# Changes to a minibinder against a P-II family nitrogen regulator

The target is a P-II family nitrogen regulator from a Gammaproteobacteria bacterium.

Target sequence: MTIKRITAIVPVDMLETLERDLRRCGVPGVTVEPVQGYGKHPNYFRRDLMQNNARVILYAAAQRVDAIVAALVAGARAAGADAGILSVESIERLVSLADGRDVDASSLEQTE

Starting binder sequence: RIPLGSPLLRKFFRILRELRGNPRRKRFARDFGFQLLFESPDLSEEEFARRVQAALDRADAAR

Structure prediction before any mutation:
């Protein structure tokens, strides 16, 4: 089984609905971080534009990716956000720092 | 970084839901509060709410 990383940039307002939709898809953990106007060109940024978005990062088994992407696209369209992007990347290795073991789809199916 | 299901992030959205009848205050709280989450991820829910409310009060007074 293969694990994918999904990264999306979405409006902050979307995150509440997205959390509910992703829980329904069985996504166990999702990380969120702000998209800020920090960078190499601070004089060029509009602070308001950068403070309205969030980067969403999650890991999922490859077979769940289509459902997750559909949920993200539908949520973005419902929020009127048609300028975002989403990427899906294959992961060579995902390791839990709690026990030092590789995480894969079979490990997720044998949860305690 | 903040887990999407974290108690603090859920508190943030609860505050925004309570402000849905006031778009100006909701937008301010969204921008201020989301930044606060990143800058101070260890805040308790109570302290987070207090700081957001204090910032809202200051913004209202400055109008």
């Amino acid at each position: 089984m293969t694990i994918k990383r999904i990264t999306a940039i979405v409006p902050v307002d979307m995150l509440e609905t997205l959390e509910r939709d992703l829980r329904r898809c069985g996504v166990p953990g999702v990380t969120v971080e702000p998209v800020q106007g920090y960078g190499k060109h601070p004089n060029y940024f509009r602070r308001d534009l950068m403070q309205n978005n969030a980067r969403v990062i999650l890991y999922a088994a490859a077979q769940r990716v289509d459902a997750i992407v559909a949920a993200l696209v539908a949520g973005a369209r419902a929020a009127g956000a048609d300028a975002g992007i989403l990427s899906v990347e294959s992961i060579e290795r995902l390791v839990s720092l709690a026990d030092g073991r590789d995480v894969d789809a079979s490990s997720l199916e044998q949860t305690e | 970084r903040i887990p999407l299901g974290s108690p603090l992030l859920r508190k943030f959205f609860r505050i925004l839901r309570e402000l849905r009848g006031n778009p100006r205050r909701k937008r301010f709280a969204r921008d201020f509060g989301f930044q606060l989450l990143f800058e101070s991820p260890d805040l308790s829910e109570e302290e987070f709410a207090r700081r957001v409310q204090a910032a809202l009060d200051r913004a209202d007074a400055a109008r």

Every structure and effect on binding described here is a computational prediction, not a measurement.

## Step 1: Arg1Phe, Lys26Glu, Phe34Lys

The binder's N-terminal Arg1 forms a salt bridge with target Glu33. In its second helix, Lys26 has no lasting contact, while Phe34 rests against target Val12, Leu15, Val32, Pro34 and Ala54.

This variant's predicted binding is weaker than that of the starting sequence, which remains the parent. The model cannot place it reliably. A charged lysine probably suits Phe34's nonpolar patch poorly, though the other changes may contribute.

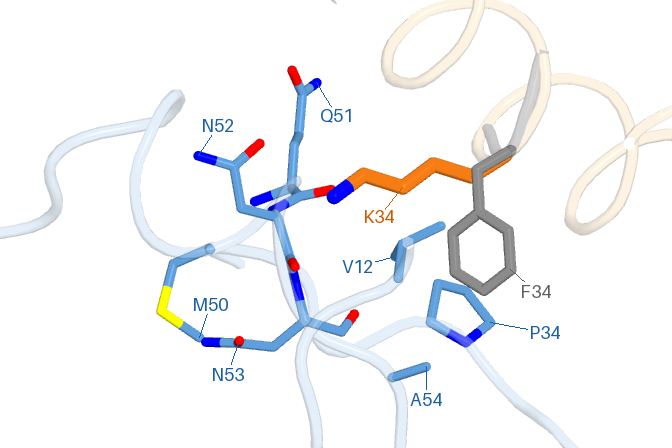
Phe34Lys near target Val12, Pro34 and Ala54, overlaid on the parent's pose, with the old side chain gray, the new one orange and target residues blue. Only one of the repeated predictions is pictured each time, with dashes for its possible hydrogen bonds; the text counts only contacts that most of the models share.

## Step 2: Arg1Ser, Pro3Ser, Phe38Ser

Binder Arg1 pairs with target Glu33, Pro3 grazes target Val30 and Thr31, and Phe38, in the second helix, lies against target Pro34.

With three serines, predicted binding comes out stronger, and this becomes the parent sequence. The salt bridge goes, Ser1 and Ser3 only brush the target, and Ser38 still meets its Pro34. Binder Ile2 gains packing against target Val32, and binder Leu4 against target Leu18. Smaller neighbors may let these nonpolar residues settle closer.

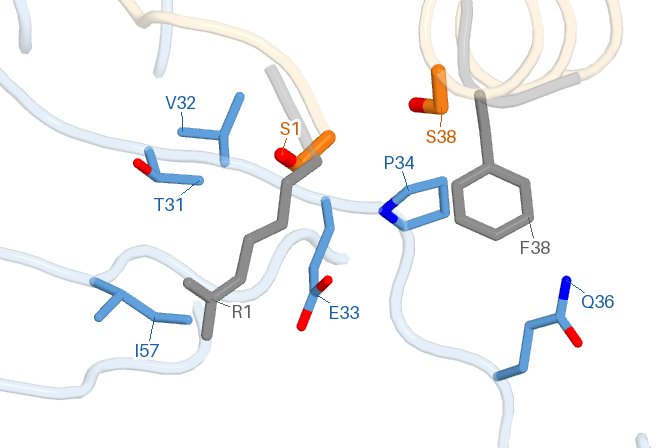
Arg1Ser and Phe38Ser with target Thr31, Val32, Glu33 and Pro34.

## Step 3: Arg27Asp, Phe34Met

In the binder's second helix, Arg27 leans on target Leu49, and Phe34 covers its nonpolar patch along with target Glu33.

The complex is predicted to be looser than with the parent sequence, and no dependable pose emerges. Methionine is hydrophobic but may be a poor substitute for a flat, rigid ring. The charge reversal at 27 could also be responsible.

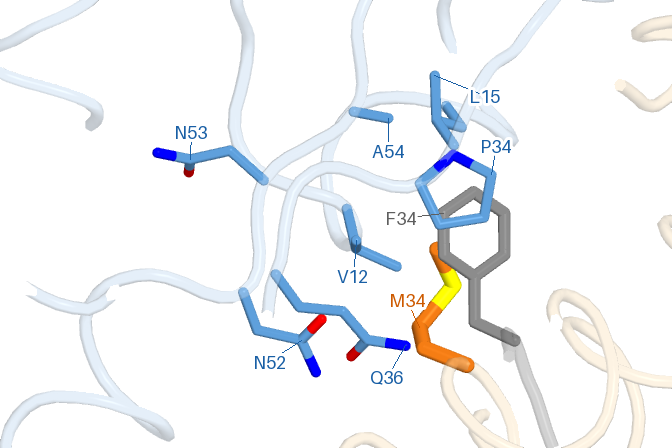
Phe34Met with target Val12, Leu15, Pro34 and Ala54.

## Step 4: Gly5Glu, Phe13Ile, Phe34Tyr

Gly5, in the binder's N-terminal loop, skims target Glu19. Phe13, in the first helix, lies on target Leu15 and Glu16, and Phe34 occupies the patch around target Val32.

When these changes go in, predicted affinity falls sharply, and the binder's placement becomes uncertain. Each is a plausible liability: Glu5 puts an acid near an acid, Ile13 removes a ring, and Tyr34 brings a hydroxyl to a largely nonpolar surface.

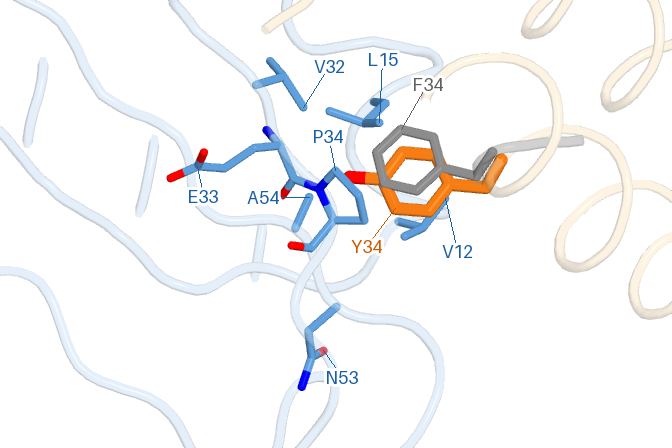
Phe34Tyr with target Val12, Leu15, Val32 and Pro34.

## Step 5: Ile2Val, Leu9Met

Binder Ile2 packs against target Val32 and shares a backbone hydrogen bond with it. Leu9, in the first helix, only just reaches that valine.

The variant's computed binding is stronger, making it the new parent sequence. Val2 keeps the hydrogen bond but gives up the packing, which Met9 now supplies, while binder Leu4 eases off target Leu18. Methionine's longer reach may help, although this exchange of contacts does not clearly explain the gain.

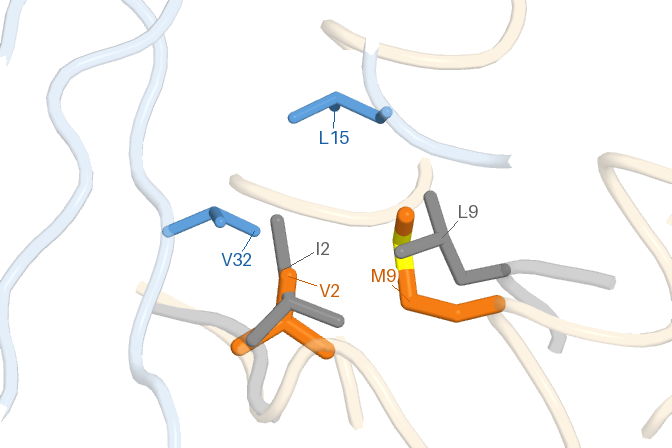
Ile2Val and Leu9Met with target Leu15 and Val32.

## Step 6: Leu4Phe, Met9Phe, Phe13Arg

Leu4, in the binder's loop, sits among target Leu15, Glu19, Val30 and Val32, hydrogen bonding backbone to backbone with Val30. Binder Met9 touches target Val32, and Phe13 covers target Leu15 and Glu16.

Predicted binding comes out far weaker than for the parent sequence, with no trustworthy pose. The new rings may disturb the fit around target Val32. Arg13 could in principle pair with target Glu16, but would cover the neighboring leucine poorly.

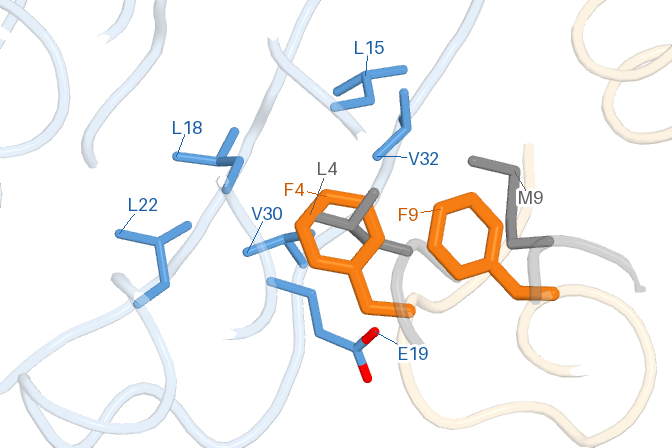
Leu4Phe and Met9Phe with target Leu15, Leu18, Val30 and Val32.

## Step 7: Phe34Val, Ser38Met

Binder Phe34 and Ser38, a helical turn apart, both touch target Pro34, with Phe34 spreading across the surrounding patch.

This complex is expected to be much looser than the parent's, and its geometry is unresolved. Valine is probably too short to span the patch, and it is less favorable in a helix. Met38's own effect cannot be separated out.

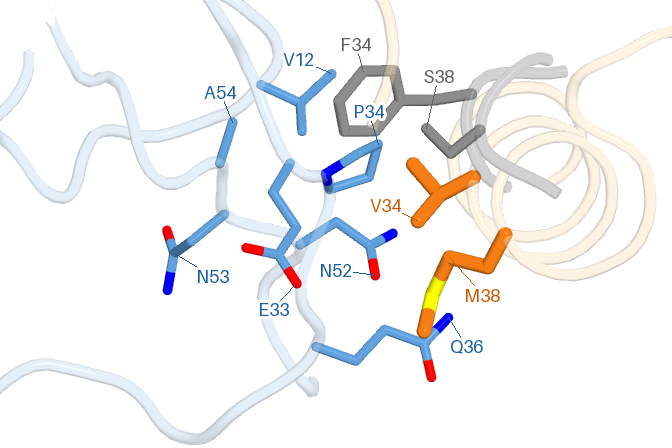
Phe34Val and Ser38Met with target Val12, Glu33, Pro34 and Ala54.

## Step 8: Ser1Arg, Leu4Phe, Ser38Phe

Binder Ser1 brushes target Thr31 through Glu33, Leu4 nestles between the target's helix and strand, and Ser38 meets target Pro34.

With these substitutions, modelled affinity drops steeply and the model finds no convincing pose. Arg1 and Phe38 both occur in the starting design, which does dock, so suspicion falls mainly on the ring at position 4.

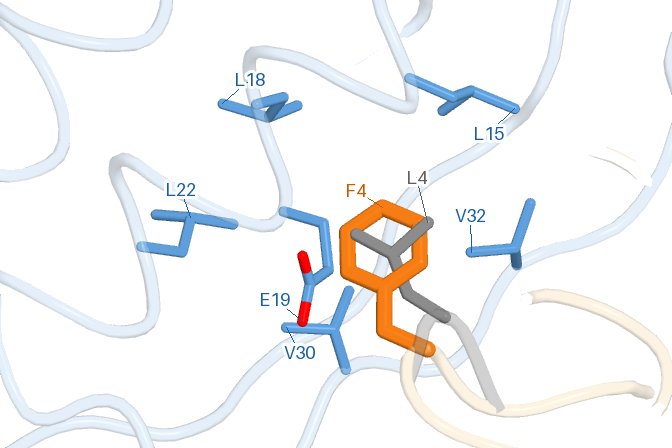
Leu4Phe with target Leu15, Leu18, Glu19, Val30 and Val32.

## Step 9: Leu4Lys, Phe34Val

Binder Leu4 and Phe34 both contact target Leu15 and Val32, from the loop and second helix respectively.

Predicted binding is far weaker than that of the parent sequence, and the binder has no clear position. Lys4 would put a charge among nonpolar residues, which nearby target Glu19 may not offset, while Val34 again shrinks the other broad contact.

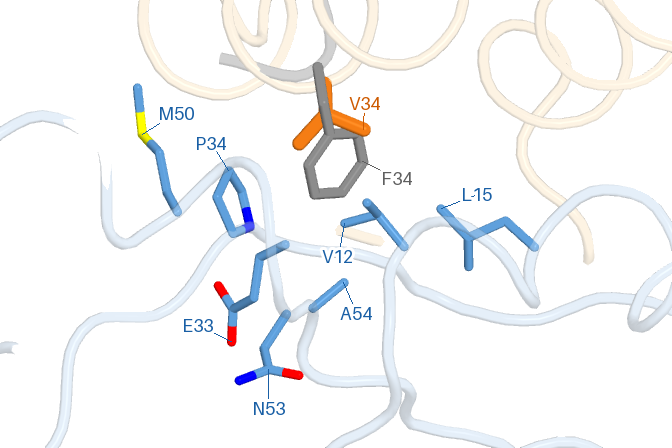
Phe34Val with target Val12, Leu15, Pro34 and Ala54.

## Step 10: Ser1His, Ser3Tyr, Leu4Ile

Binder Ser1 and Ser3 lightly touch the target between Val30 and Glu33, while Leu4 packs there and bonds to the backbone of target Val30.

Computed binding comes out much weaker, without a reliable pose. Isoleucine matches leucine in size but branches closer to the backbone, so shape may matter at position 4. The rings at 1 and 3 could equally disrupt the loop.

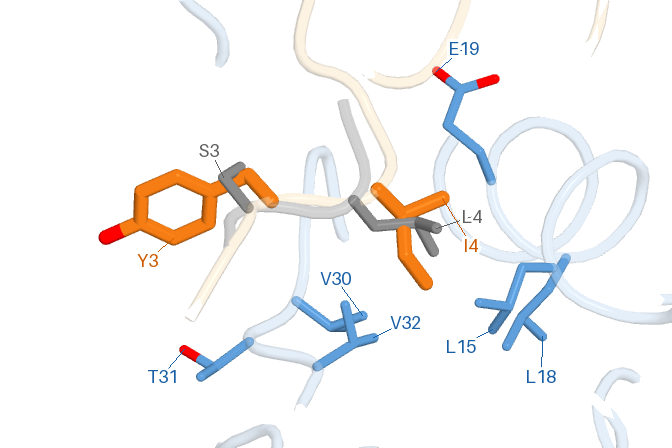
Leu4Ile and Ser3Tyr with target Leu15, Val30, Thr31 and Val32.

## Step 11: Leu4Phe, Phe13Asn, Arg30Met

Binder Leu4 and Phe13 share target Leu15. Arg30, in the second helix, lies against target Val12 and forms a salt bridge with target Asp13.

The complex is predicted to be far looser than the parent's, and no arrangement is well supported. Besides repeating Phe4, this variant gives up an aromatic surface and a charge pair, any of which could be costly.

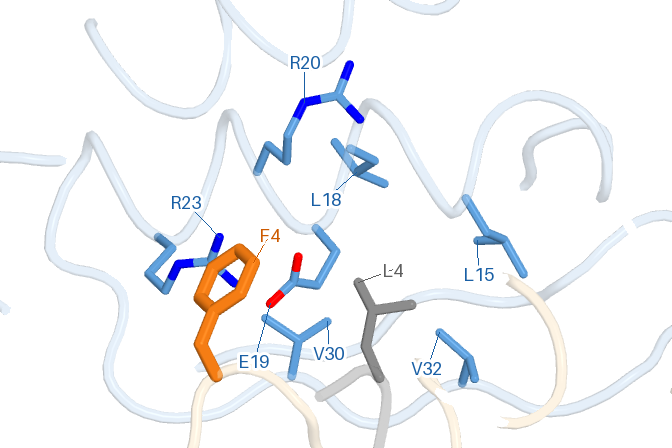
Leu4Phe, overlaid on the parent's pose, with target Leu15, Glu19, Val30 and Val32.

## Step 12: Ser1Asn, Arg17Lys, Arg30Lys

Binder Ser1 grazes the target's strand. Arg17, in the first helix, pairs with target Glu16, and Arg30 with target Asp13.

With these changes in place, predicted affinity falls. Yet both lysines keep their salt bridges, Lys30 still touches target Val12, and Asn1 packs against target Thr31. The contacts do not explain the loss, though arginine's broader charged group may pair better with these acids.

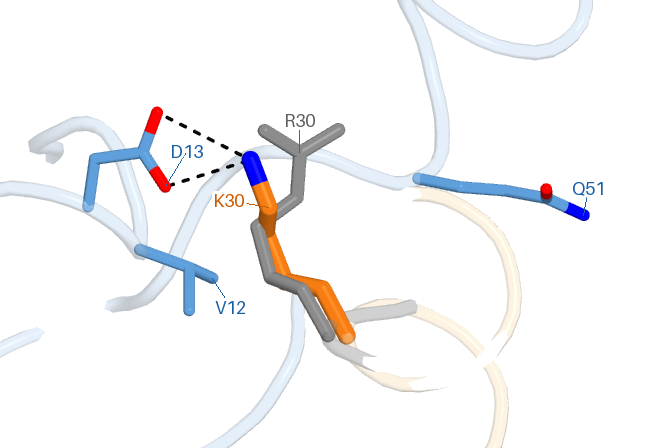
Arg30Lys with target Val12, Asp13 and Gln51.

## Step 13: Phe13Trp, Arg17Leu

Binder Phe13 covers target Leu15 and Glu16, and Arg17 forms a salt bridge with that glutamate.

This variant's modelled binding is weaker than that of the parent sequence. Trp13 keeps the same partners, but Leu17 makes no lasting contact. Binder Met9 also leaves target Val32, and binder Phe12 leaves target Val12. The missing salt bridge probably matters, and the larger ring may nudge the first helix away.

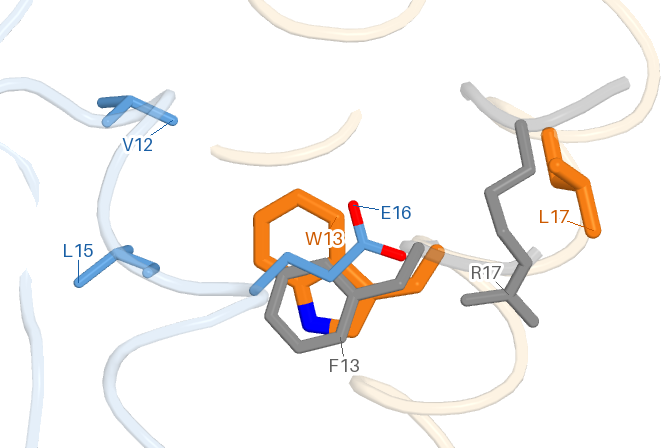
Phe13Trp and Arg17Leu with target Val12, Leu15 and Glu16.

## Step 14: Lys26Tyr, Asp31Ser, Arg63Gln

In the binder's second helix, Lys26 has no steady partner and Asp31 brushes target Gln51 and Asn52. The C-terminal Arg63 makes no persistent contact.

Predicted binding comes out stronger, and the variant becomes the parent sequence. Tyr26 packs against target Asp13 and hydrogen bonds to it, Ser31 keeps the same light contacts, and Gln63 stays unengaged. Tyrosine's hydroxyl suits a carboxylate and is the likeliest contributor, though it is not tested alone.

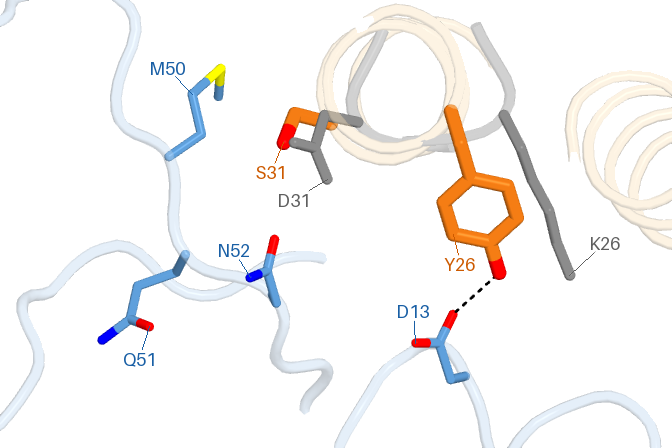
Asp31Ser and Lys26Tyr with target Asp13, Gln51 and Asn52.

## Step 15: Phe13Leu, Arg30Phe

Binder Phe13 rests on target Leu15 and Glu16. Arg30 touches target Val12, pairs with target Asp13 and now also hydrogen bonds to target Asn52.

The complex is expected to be much looser than the parent's, and the model cannot settle on a pose. Phe30 can supply neither polar interaction, and Leu13 probably covers less surface than the ring it replaces.

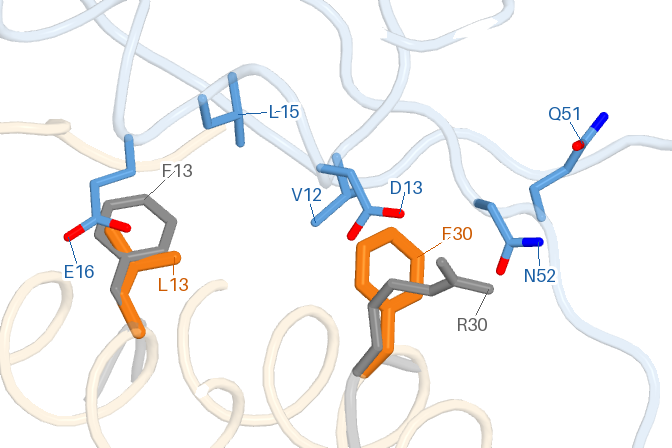
Arg30Phe and Phe13Leu, overlaid on the parent's pose, with target Asp13, Leu15, Glu16 and Asn52.

## Step 16: Leu37Ala, Ser40Ala

Binder Leu37 lies late in the second helix and Ser40 in the following loop. Neither has a steady target contact.

When both become alanine, predicted affinity rises, and this is the new parent sequence. Neither alanine engages the target, and binder Met9 loses its packing against target Val32. The contacts offer no explanation, so the benefit may lie in the binder's own fold.

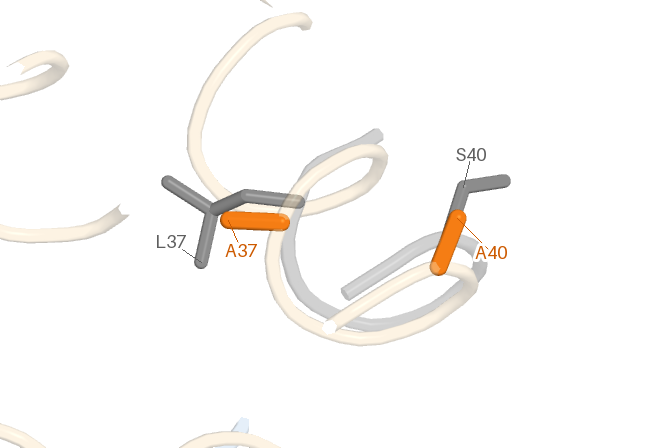
Leu37Ala and Ser40Ala, with no target residue near enough to draw.

## Step 17: Leu4Trp, Ser31Gln

Binder Leu4 sits against target Leu15, Leu18, Glu19, Val30 and Val32, while Ser31 just reaches target Asn52.

The variant's predicted binding is far weaker than that of the parent sequence. Trp4 nevertheless keeps leucine's contacts, extends to target Leu22 and Val56, and hydrogen bonds to the backbone of target Leu15. Gln31 has no stable partner. Extra contacts are no guarantee: the large ring may fit only with strain, or losing Ser31 may matter.

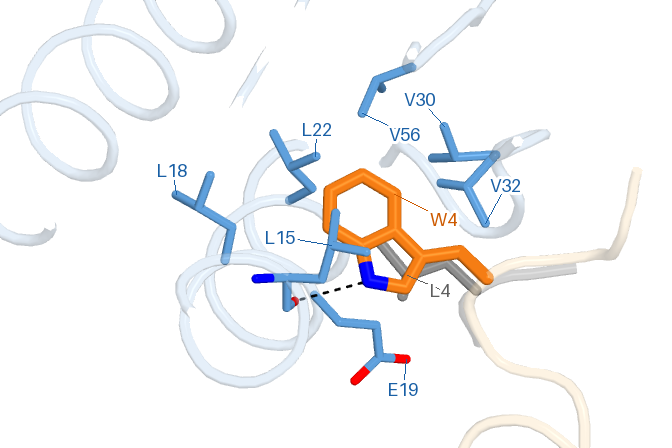
Leu4Trp with target Leu15, Leu18, Leu22, Val30, Val32 and Val56.

## Step 18: Ser1Gln, Val2Trp, Ser31Ala

Binder Ser1 skims the target's strand, Val2 shares a backbone hydrogen bond with target Val32, and Ser31 brushes target Asn52.

Computed binding comes out far weaker than for the parent sequence. Gln1 hydrogen bonds to target Thr31, and Trp2 packs against target Val32, but the backbone bond is gone. Ala31 makes no steady contact, and binder Arg30 stops packing against target Asp13. Disrupted backbone pairing is a plausible cause, although Ser31 is again replaced.

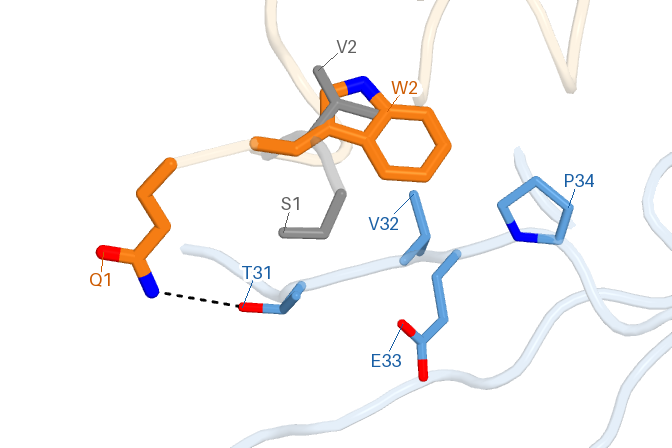
Val2Trp and Ser1Gln with target Thr31, Val32 and Glu33.

## The resulting design

The best design comes from step 16 and carries Arg1Ser, Ile2Val, Pro3Ser, Leu9Met, Lys26Tyr, Asp31Ser, Leu37Ala, Phe38Ser, Ser40Ala and Arg63Gln. Its interface is confidently modelled, and its predicted binding is far stronger than the starting design's.

Final binder sequence: SVSLGSPLMRKFFRILRELRGNPRRYRFARSFGFQLASEAPDLSEEEFARRVQAALDRADAAQ

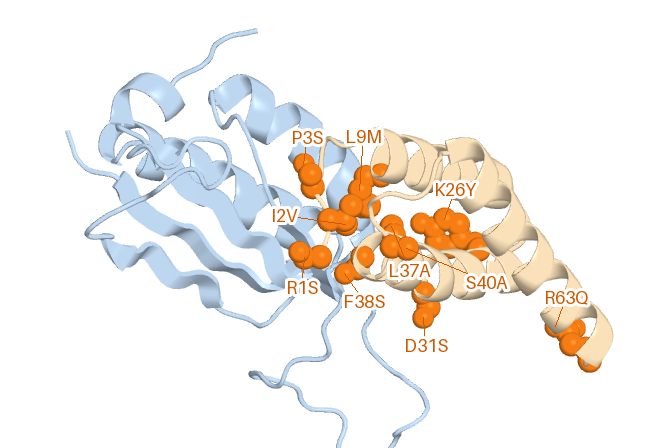
The final complex, with the target pale blue, the binder pale orange and side chains that differ from the start as orange spheres.

## What this target wants from a binder

The predictions favor a nonpolar center built on binder Leu4 and Phe34. Leucine suits the site between target Leu15, Leu18, Val30 and Val32, and phenylalanine suits the patch spanning target Val12, Pro34 and Ala54. Binder Phe12 and Phe13 extend this cover over target Val12 and Leu15. Every variant replacing residue 4, 13 or 34 fares worse, even with similar side chains, although other changes always accompany the replacement.

Around that center, the predictions favor backbone hydrogen bonds from binder positions 2 and 4 to target Val32 and Val30. They also favor partners for the target's acids: Arg17 for Glu16, and Arg30 with Tyr26 for Asp13. Serine appears adequate at binder positions 1, 3, 31 and 38, and the starting salt bridge to target Glu33 seems dispensable.

They argue against bulky rings in the binder's N-terminal loop, charges at its nonpolar anchors, and replacing Arg17 or Arg30, even with lysine. Binder Arg10 remains close to the like-charged target Arg23, and whether changing it would help is untested.